Designing a minibinder against a zinc-dependent metallo-hydrolase

This site puts aromatic and aliphatic side chains close to histidines and charged groups, so a binder faces the problem of displacing water without leaving buried polar atoms short of partners. The target is a Zn-dependent metallo-hydrolase RNA specificity domain-containing protein, possibly just one domain of it. All structures and outcomes here are computed rather than measured, and real binding may differ.

Target sequence: MTRHVVWDRGVSLPGHRLWLDPLVVRSFAFISHAHTDHARRHREALLTPQTLALIHESRRPRGWRMLGYDEPMRRDRATVTLLSAGHMLGSAQLLLEHDGTSLLYTGDIKLRVPGTRKQTHVPKAHVLIVETTYGRPHFRFGDPDATIEAIAMWCRRALDSRVAPVLLCHALGKTEEMMLALAPYGFEFALEKRCVPCAQAYASAGRPLPEWIELDGDARGRVVIAPPAGKDEVRRLGRYRTALVSGWAKDAEFARLFGADTTFDLSDHCDFDELMDVVERSGADQVYTVHGYTEDFARSLRKRGIRASALEATEQLQLAL

Starting minibinder: MIKELTNILEPLEQFIKEGGSNREEIIEEYKEFYKKLKKKYPNSKEAKKLIDEQFDAFLKKYE

The predicted pose of the binder on its target:
């Protein structure tokens, strides 16, 4: 039954013999995107060609079935369709349709994709499984294109002062999407070594990036991008200034602990208002929340009259078989 | 202080879980944040113990 959703170290649709981003190896599983917490060495994985190209070798599934966006596939008596999730290259939502009932699994999702002025399409579904990384009202990031402009101006000011601007953000996905969003401003980039394989993989998977070089102790008048673990390479630069680029910059204590010179709350995940919009656009009559502030977001939905529960909490009631 | 520390640790774990293309990079980032967090409470054995317990729990979760 399409409405039968179970948590067992990941999302399970037992009526369709299908796992969604499971946390352990399974026989047949959807991998929504290439980030480490979603990719496993499953016996067979359903995924986009771009996700397969981006998955780190240590997490590559043993077998796969590639599916493009908007290309329906039969799974027993159900139809499965992948749609863009707006989170990174190849990231996908999964729509499952069976006997007039539909279920949407968002994966990691971003509605307002920075630098595009476009919104990710959210199809109608009876059941929605939605991520809640920023599922508290505190997380409101505003217009991502305005934030991109602010980042660009900050980088320009630093370069004009002969100070290397350093954008601190995670390798794979966020780094490359931010480079693409900054491309209209004419910057060149120096990437800390941990970002290099991911940038090369993006290009090989069909998404060319703005001009970049590997950081070698000299930024050479470029915008530097480094993950937090790359701060040692950053410290070898002469004059530099750091910015944390994360939705978690909204948490003031976290931002202070991080210790960057400034912060920008740009995210490749929906903020709270975007998550509410995803739910509204889906029209779902049952919502399950996964990842992040699952109970908080489910409670916010229930206050609006929407049937919602945190999927991990239902595992406790089901006595985790 | 303990409540304040707990409120920092929850977002930190979520932030780090979203990062990196492999497990070692995630763990390395977690270590850096935990070092900084311990420096914030240099004279509190209670805070350092909570931080160490959270780090150990994180390592077990992502082994």
């Amino acid at each position: 039954m399409t409405r039968h959703v179970v948590w067992d170290r990941g999302v399970s649709l037992p009526g369709h013999r299908l796992w969604l981003d499971p946390l352990v190896v399974r026989s047949f599983a959807f991998i929504s995107h290439a980030h480490t917490d979603h990719a496993r060495r499953h016996r067979e994985a359903l995924l986009t060609p771009q996700t397969l190209a981006l998955i780190h070798e240590s997490r590559r599934p043993r077998g796969w079935r590639m599916l493009g966006y908007d290309e329906p596939m039969r799974r027993d008596r159900a139809t499965v369709t992948l749609l863009s999730a707006g989170h990174m290259l190849g990231s996908a939502q999964l729509l499952l349709e069976h006997d007039g009932t539909s279920l949407l699994y968002t994966g990691d999702i971003k509605l307002r994709v920075p630098g595009t002025r476009k919104q990710t399409h959210v199809p109608k579904a009876h059941v929605l499984i939605v991520e809640t990384t920023y599922g508290r009202p505190h997380f409101r990031f505003g217009d991502p294109d305005a934030t991109i402009e602010a980042i660009a101006m900050w980088c320009r000011r630093a370069l004009d002062s002969r100070v290397a601007p350093v954008l601190l953000c995670h390798a794979l996905g966020k780094t490359e999407e931010m480079m693409l969003a900054l491309a209209p401003y004419g910057f060149e980039f120096a990437l800390e070594k941990r970002c290099v394989p991911c940038a090369q993989a993006y290009a090989s998977a069909g998404r060319p990036l703005p001009e970049w070089i590997e950081l070698d102790g000299d930024a050479r008048g470029r915008v530097v991008i480094a993950p937090p673990a790359g701060k040692d390479e950053v410290r070898r630069l002469g004059r530099y200034r750091t910015a944390l680029v994360s939705g978690w910059a909204k948490d003031a204590e976290f931002a202070r602990l991080f210790g960057a010179d400034t912060t920008f709350d740009l995210s490749d995940h929906c903020d709270f208002d975007e998550l509410m919009d995803v739910v509204e656009r889906s029209g779902a009559d049952q919502v399950y929340t996964v990842h992040g502030y699952t109970e908080d977001f489910a409670r916010s939905l229930r206050k609006r009259g929407i049937r919602a529960s945190a999927l991990e909490a239902t595992e406790q009631l089901q006595l985790a078989l | 202080m303990i409540k304040e520390l707990t409120n920092i640790l929850e977002p930190l774990e979520q932030f780090i879980k979203e990062g990196g293309s492999n497990r070692e990079e995630i763990i390395e980032e977690y270590k850096e944040f935990y070092k900084k967090l311990k420096k914030k409470y240099p004279n509190s054995k209670e805070a350092k113990k909570l931080i160490d317990e959270q780090f150990d729990a994180f390592l077990k979760k992502y082994e």

Each variant is compared with its parent, the best design up to that point.

Variant 1. Introduce N to L at position 22, in a binder loop, and what you get is a decline in predicted binding. A polar amide becomes a hydrophobic group, but neither design can be placed reliably on the target, so contacts offer no explanation.

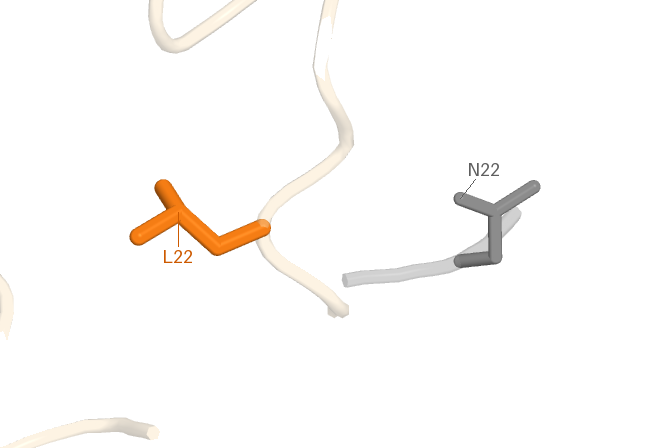
N to L at position 22, with the old binder laid onto the new pose, the old side chain gray and the new one orange; target residues, otherwise blue, are too distant to draw. These views use one predicted model apiece and draw its polar contacts as dashes; only those that persist from model to model count as bonds in the text.

Variant 2. Here E to K at position 25 and F to Y at position 33 together lower predicted binding. Helix 2 has a charge reversed and a hydroxyl added. The binding mode is still uncertain, and neither substitution can be singled out.

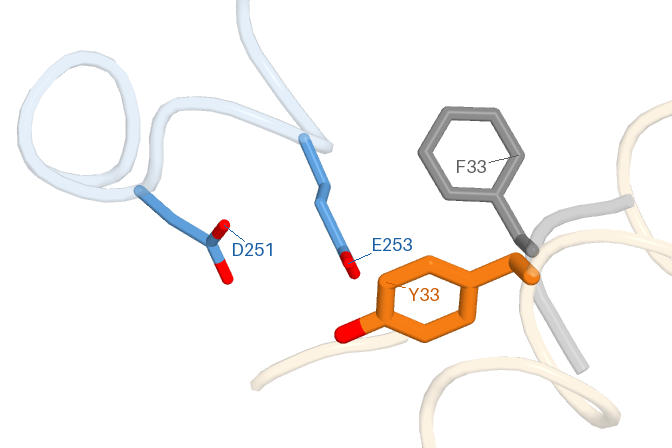
F to Y at position 33 near target D251 and E253, with the old binder laid onto the new pose.

Variant 3. Two changes are made to the binder: F to I at position 15 and E to K at position 29. The expected outcome for binding is a decline. Helix 1 loses an aromatic ring and helix 2 trades an acid for a base, again with no dependable interface to interpret. The starting design remains the parent.

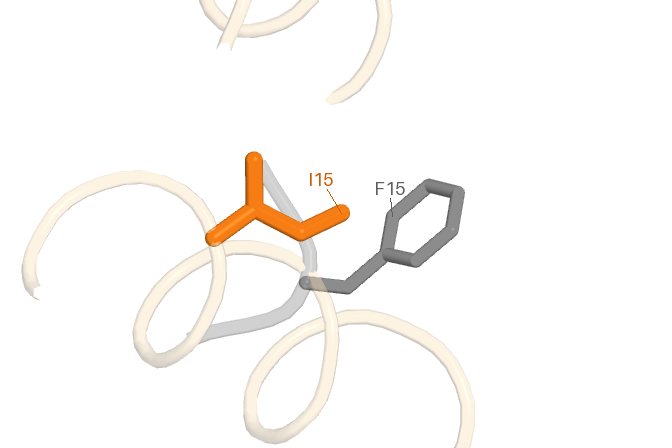
F to I at position 15, with the old binder laid onto the new pose and no target residue near enough to draw.

Variant 4. The substitution is L to V at position 12, and the prediction classes it as strongly affinity-enhancing. The binder now has a well-defined placement, with V12 in helix 1 resting against target F254. The shorter side chain may let the helix settle closer, though there is no reliable earlier pose to check that against. This becomes the parent.

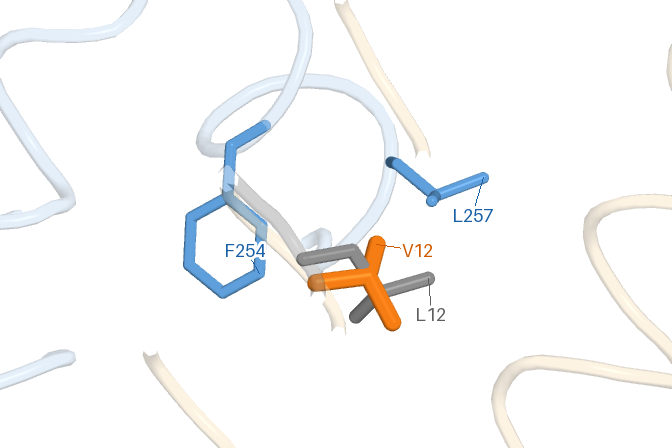
L to V at position 12, with target F254 and L257.

Variant 5. With E to N at position 28 and K to E at position 36 in place, the binder is predicted to fall far short of the parent. In helix 2, E28 forms a salt bridge with target R194, whereas neutral N28 only grazes target A229. Binder E36 still touches target L257 but lacks the lysine's hydrogen bonds to the backbone of target L257 and F258, and binder L37 also loses L257. Either substitution could be responsible.

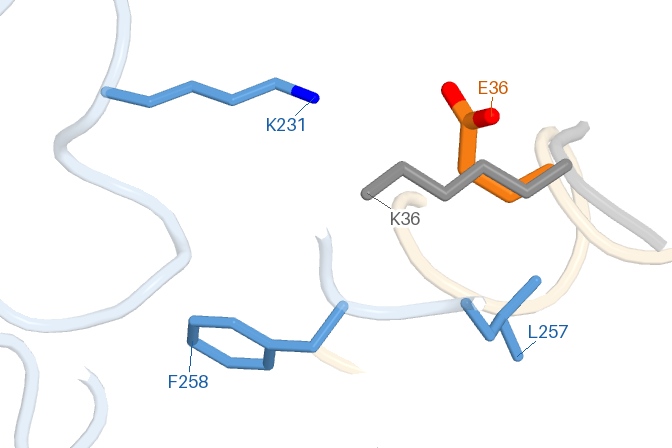
K to E at position 36, with target K231, L257 and F258.

Variant 6. Introduce I to F at position 8 with F to K at position 33 and you get a steep decline in modelled binding. In the parent, I8 in helix 1 lies against target E253, F254 and L257, while F33 in helix 2 meets target F254, L257 and F258. The variant has no trustworthy placement. A charge in that hydrophobic cluster is a plausible cause, but so is crowding by the new ring.

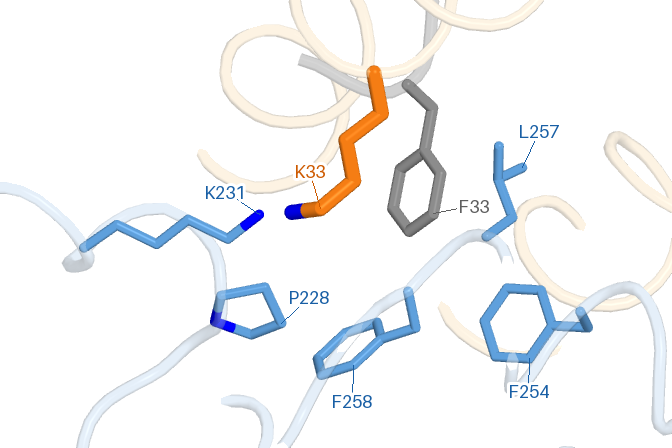
F to K at position 33, laid onto the parent's pose, with target P228, K231, F254, L257 and F258.

Variant 7. Here E to L at position 25 lowers predicted binding. The helix 2 glutamate only skims target A171 and R194, and leucine makes fuller contact with R194. Elsewhere, binder E18 loses a salt bridge to target K174 and binder K36 loses its hydrogen bond to the target L257 backbone. Those losses may outweigh both the packing and the removal of a like-charge pairing between binder E4 and target E253.

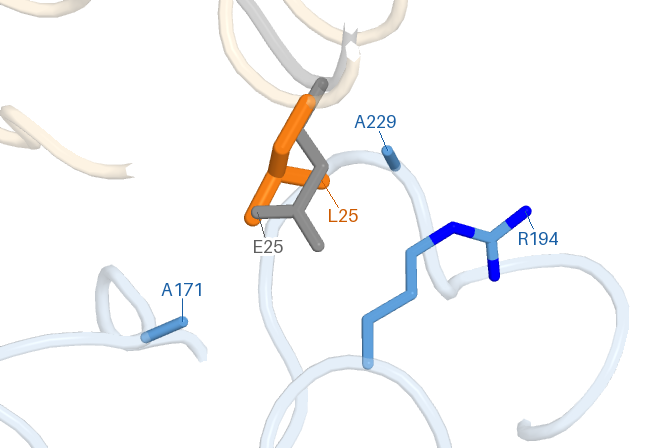
E to L at position 25, with target A171, R194 and A229.

Variant 8. A change is made to the binder: K to L at position 36. The computed outcome is an improvement in binding. Lysine donates hydrogen bonds to the target backbone but sits near the positive target K231. Leucine keeps only the packing against target L257, and binder E32 gains contact with target A229. Shedding repulsion while offering a nonpolar surface seems worth the lost hydrogen bonds and losses elsewhere, including binder E18's bridge to target K174. Glutamate also removes that repulsion in variant 5, but it is charged and comes with a second substitution. L36 is carried forward.

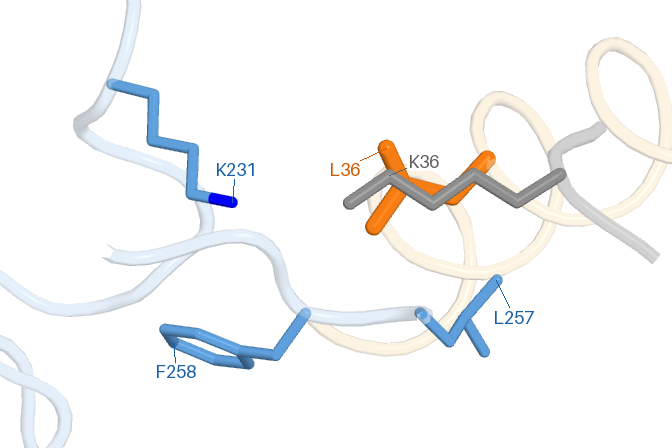
K to L at position 36, with target K231, L257 and F258.

Variant 9. The substitution is F to Y at position 33, and its predicted class is strongly affinity-reducing. The ring still meets target F254 and F258 but loses P228. Binder I8 and E32 also part from target L257 and A229, respectively, and new polar contacts elsewhere do not compensate. The likely lesson is that this nonpolar pocket accommodates a hydroxyl poorly.

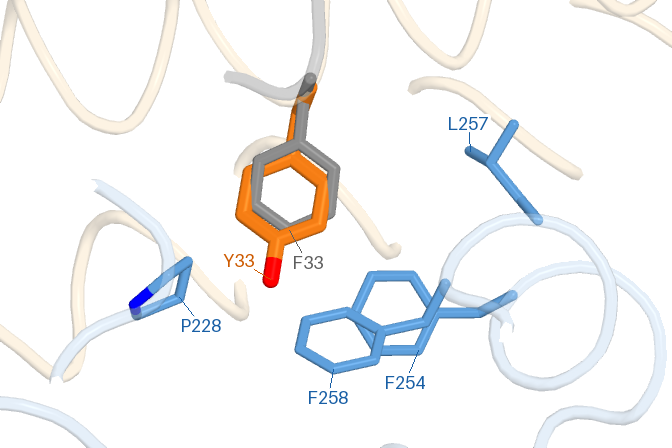
F to Y at position 33, with target P228, F254, L257 and F258.

Variant 10. With F to E at position 15 and L to Y at position 36, the binder is expected to underperform the parent by a wide margin. The parent's F15 nestles among target H170, P228, L244, S246, W248, F254 and F258, and its L36 touches target L257. The variant no longer docks convincingly. Burying a carboxylate in place of that ring would probably be costly, though the bulkier Y36 may contribute.

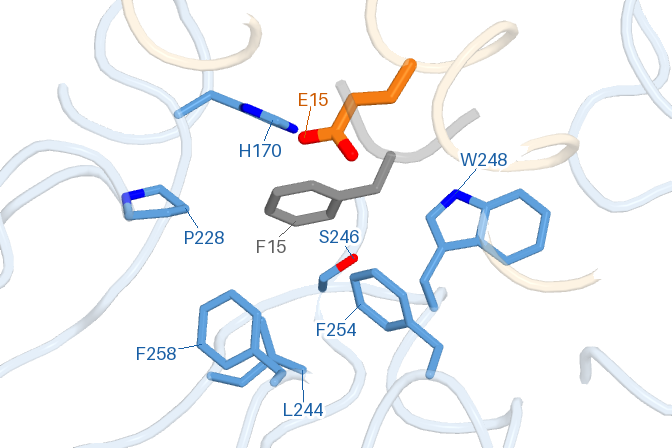
F to E at position 15, laid onto the parent's pose, with target residues including H170, P228, W248, F254 and F258.

Variant 11. Introduce P to V at position 11 and F to Y at position 15 and the result is better predicted binding. Binder V11 touches target W248, D251 and F254, just as proline does. Binder Y15 keeps the backbone hydrogen bond to target H170 and all the ring's neighbours except L244. The contacts show no obvious gain. Valine restores a backbone NH and may steady helix 1, but the two substitutions are not tested separately. Both are kept.

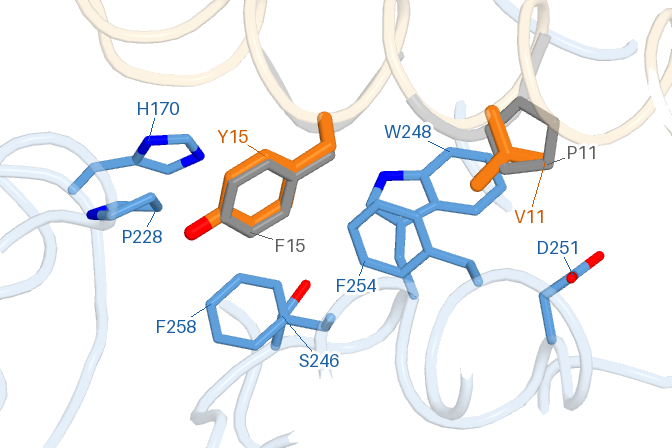
P to V at position 11 and F to Y at position 15, with target residues including H170, W248, D251 and F254.

Variant 12. Here S to A at position 21 keeps modelled binding about steady. Either loop residue leans on target L172, suggesting that the serine hydroxyl adds little. The parent retains serine.

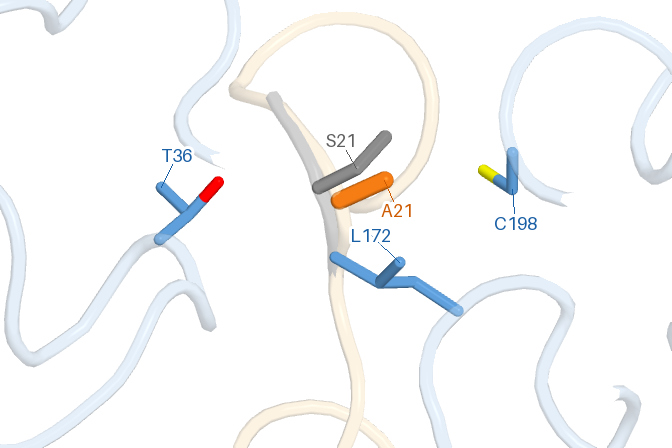
S to A at position 21, with target T36, L172 and C198.

Variant 13. The binder receives I to L at position 8 and E to V at position 32. The predicted outcome is stronger binding. In this parent I8 touches only target E253, while L8 also reaches F254 and L257. In helix 2, V32 keeps glutamate's contacts with target P228 and A229, and binder K40 gains a salt bridge to target E253. Better reach at 8 and a nonpolar match at 32 could each help, and both pass into the new parent.

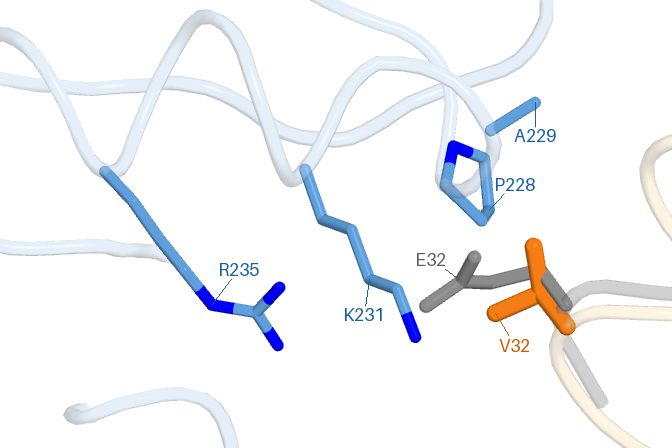
E to V at position 32, with target P228, A229, K231 and R235.

Variant 14. The substitution is again E to L at position 25, this time classed as roughly affinity-neutral in the prediction. A glancing contact with target A171 gives way to packing against target R194. The side losses of variant 7 do not recur, which may explain the milder result. Leucine helps in neither background and is not kept.

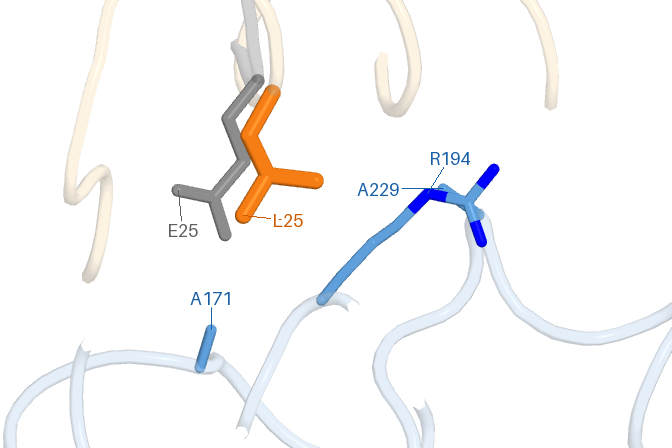
E to L at position 25, with target A171, R194 and A229.

Variant 15. With E to R at position 18 in place, the binder is predicted to roughly match the parent. In helix 1, E18 hydrogen-bonds to target Y134 and W248 but lies near the negative target D268. Arginine instead forms salt bridges with target D37, D108 and E131 and hydrogen bonds with target H38 and T133, while the backbone bond to target H35 survives. The cost of dehydrating those charges and giving up the old contacts may cancel the gain. E18 stays.

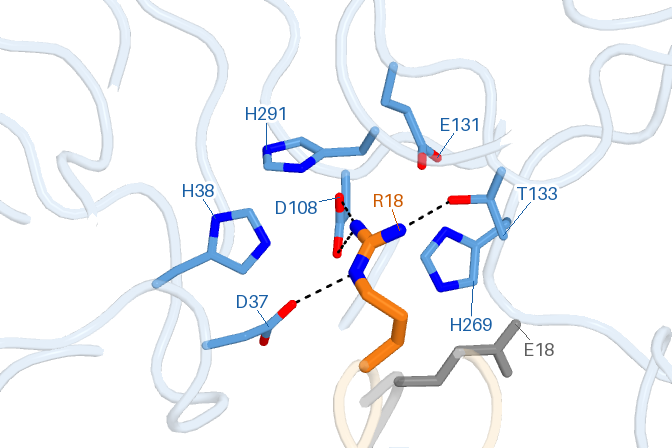
E to R at position 18, with target residues including D37, H38, D108, E131 and T133.

Variant 16. Introduce S to V at position 21 and you get no real shift in expected binding. Valine extends the contact with target L172 to H56 and C198, and binder N22 gains a hydrogen bond to target H56. The extra contacts bring no evident benefit, so the parent is unchanged.

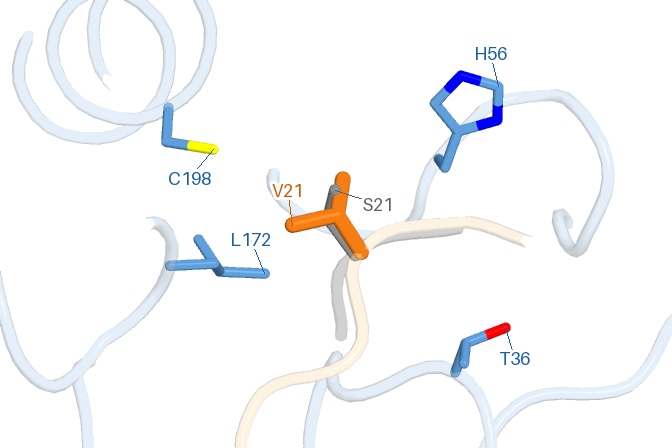
S to V at position 21, with target T36, H56, L172 and C198.

Variant 17. Here S to Y at position 21 leaves predicted binding about level. Tyrosine keeps target L172 and adds hydrogen bonds to target H170 and the A171 backbone. Binder G20 and E29 gain contacts too, but binder E18, N22 and I26 lose theirs with target H35, H56 and T36, respectively. It looks like an even trade, and it is not adopted.

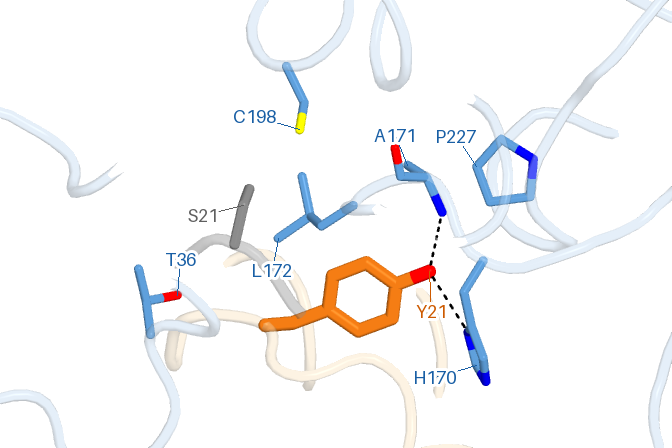
S to Y at position 21, with target residues including T36, H170, A171 and L172.

The best design overall is variant 13, predicted to bind far better than the start and with a confidently modelled interface. It carries I to L at position 8, P to V at 11, L to V at 12, F to Y at 15, E to V at 32 and K to L at 36.

Final sequence: MIKELTNLLEVVEQYIKEGGSNREEIIEEYKVFYKLLKKKYPNSKEAKKLIDEQFDAFLKKYE

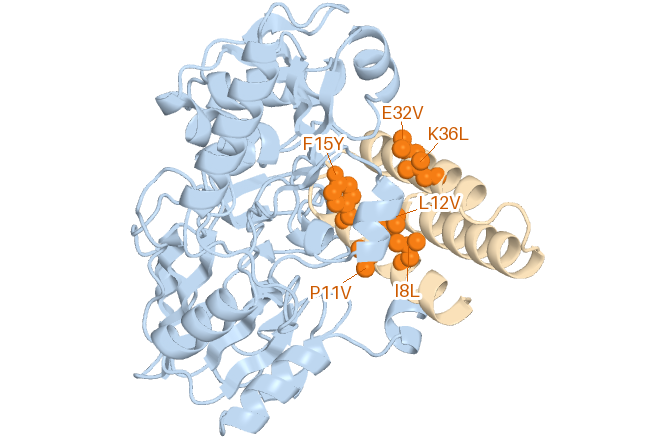
The final complex, with the target pale blue, the binder pale orange and side chains that differ from the start as orange spheres.

The predictions favor a closely fitted hydrophobic face across helices 1 and 2, covering target P228, W248, F254, L257 and F258. On the binder, that means compact valine at 12, an aromatic ring at 15, phenylalanine at 33 and leucine at 36. Single substitutions support the choices at 12, 33 and 36. Leucine at 8, tyrosine at 15 and valine at 11 and 32 are supported only as members of pairs.

Around that face, the favored design keeps polar partners: binder E18 with target Y134 and W248, binder E28 with target R194, and binder K40 with target E253. Binder position 18 also accepts arginine, and position 21 tolerates small or large side chains without predicted gain. The predictions argue against tyrosine at 33, give no reason for leucine at 25 and, on the weaker evidence of paired substitutions, discourage a charge at 15 or 33 or the loss of the acid at 28.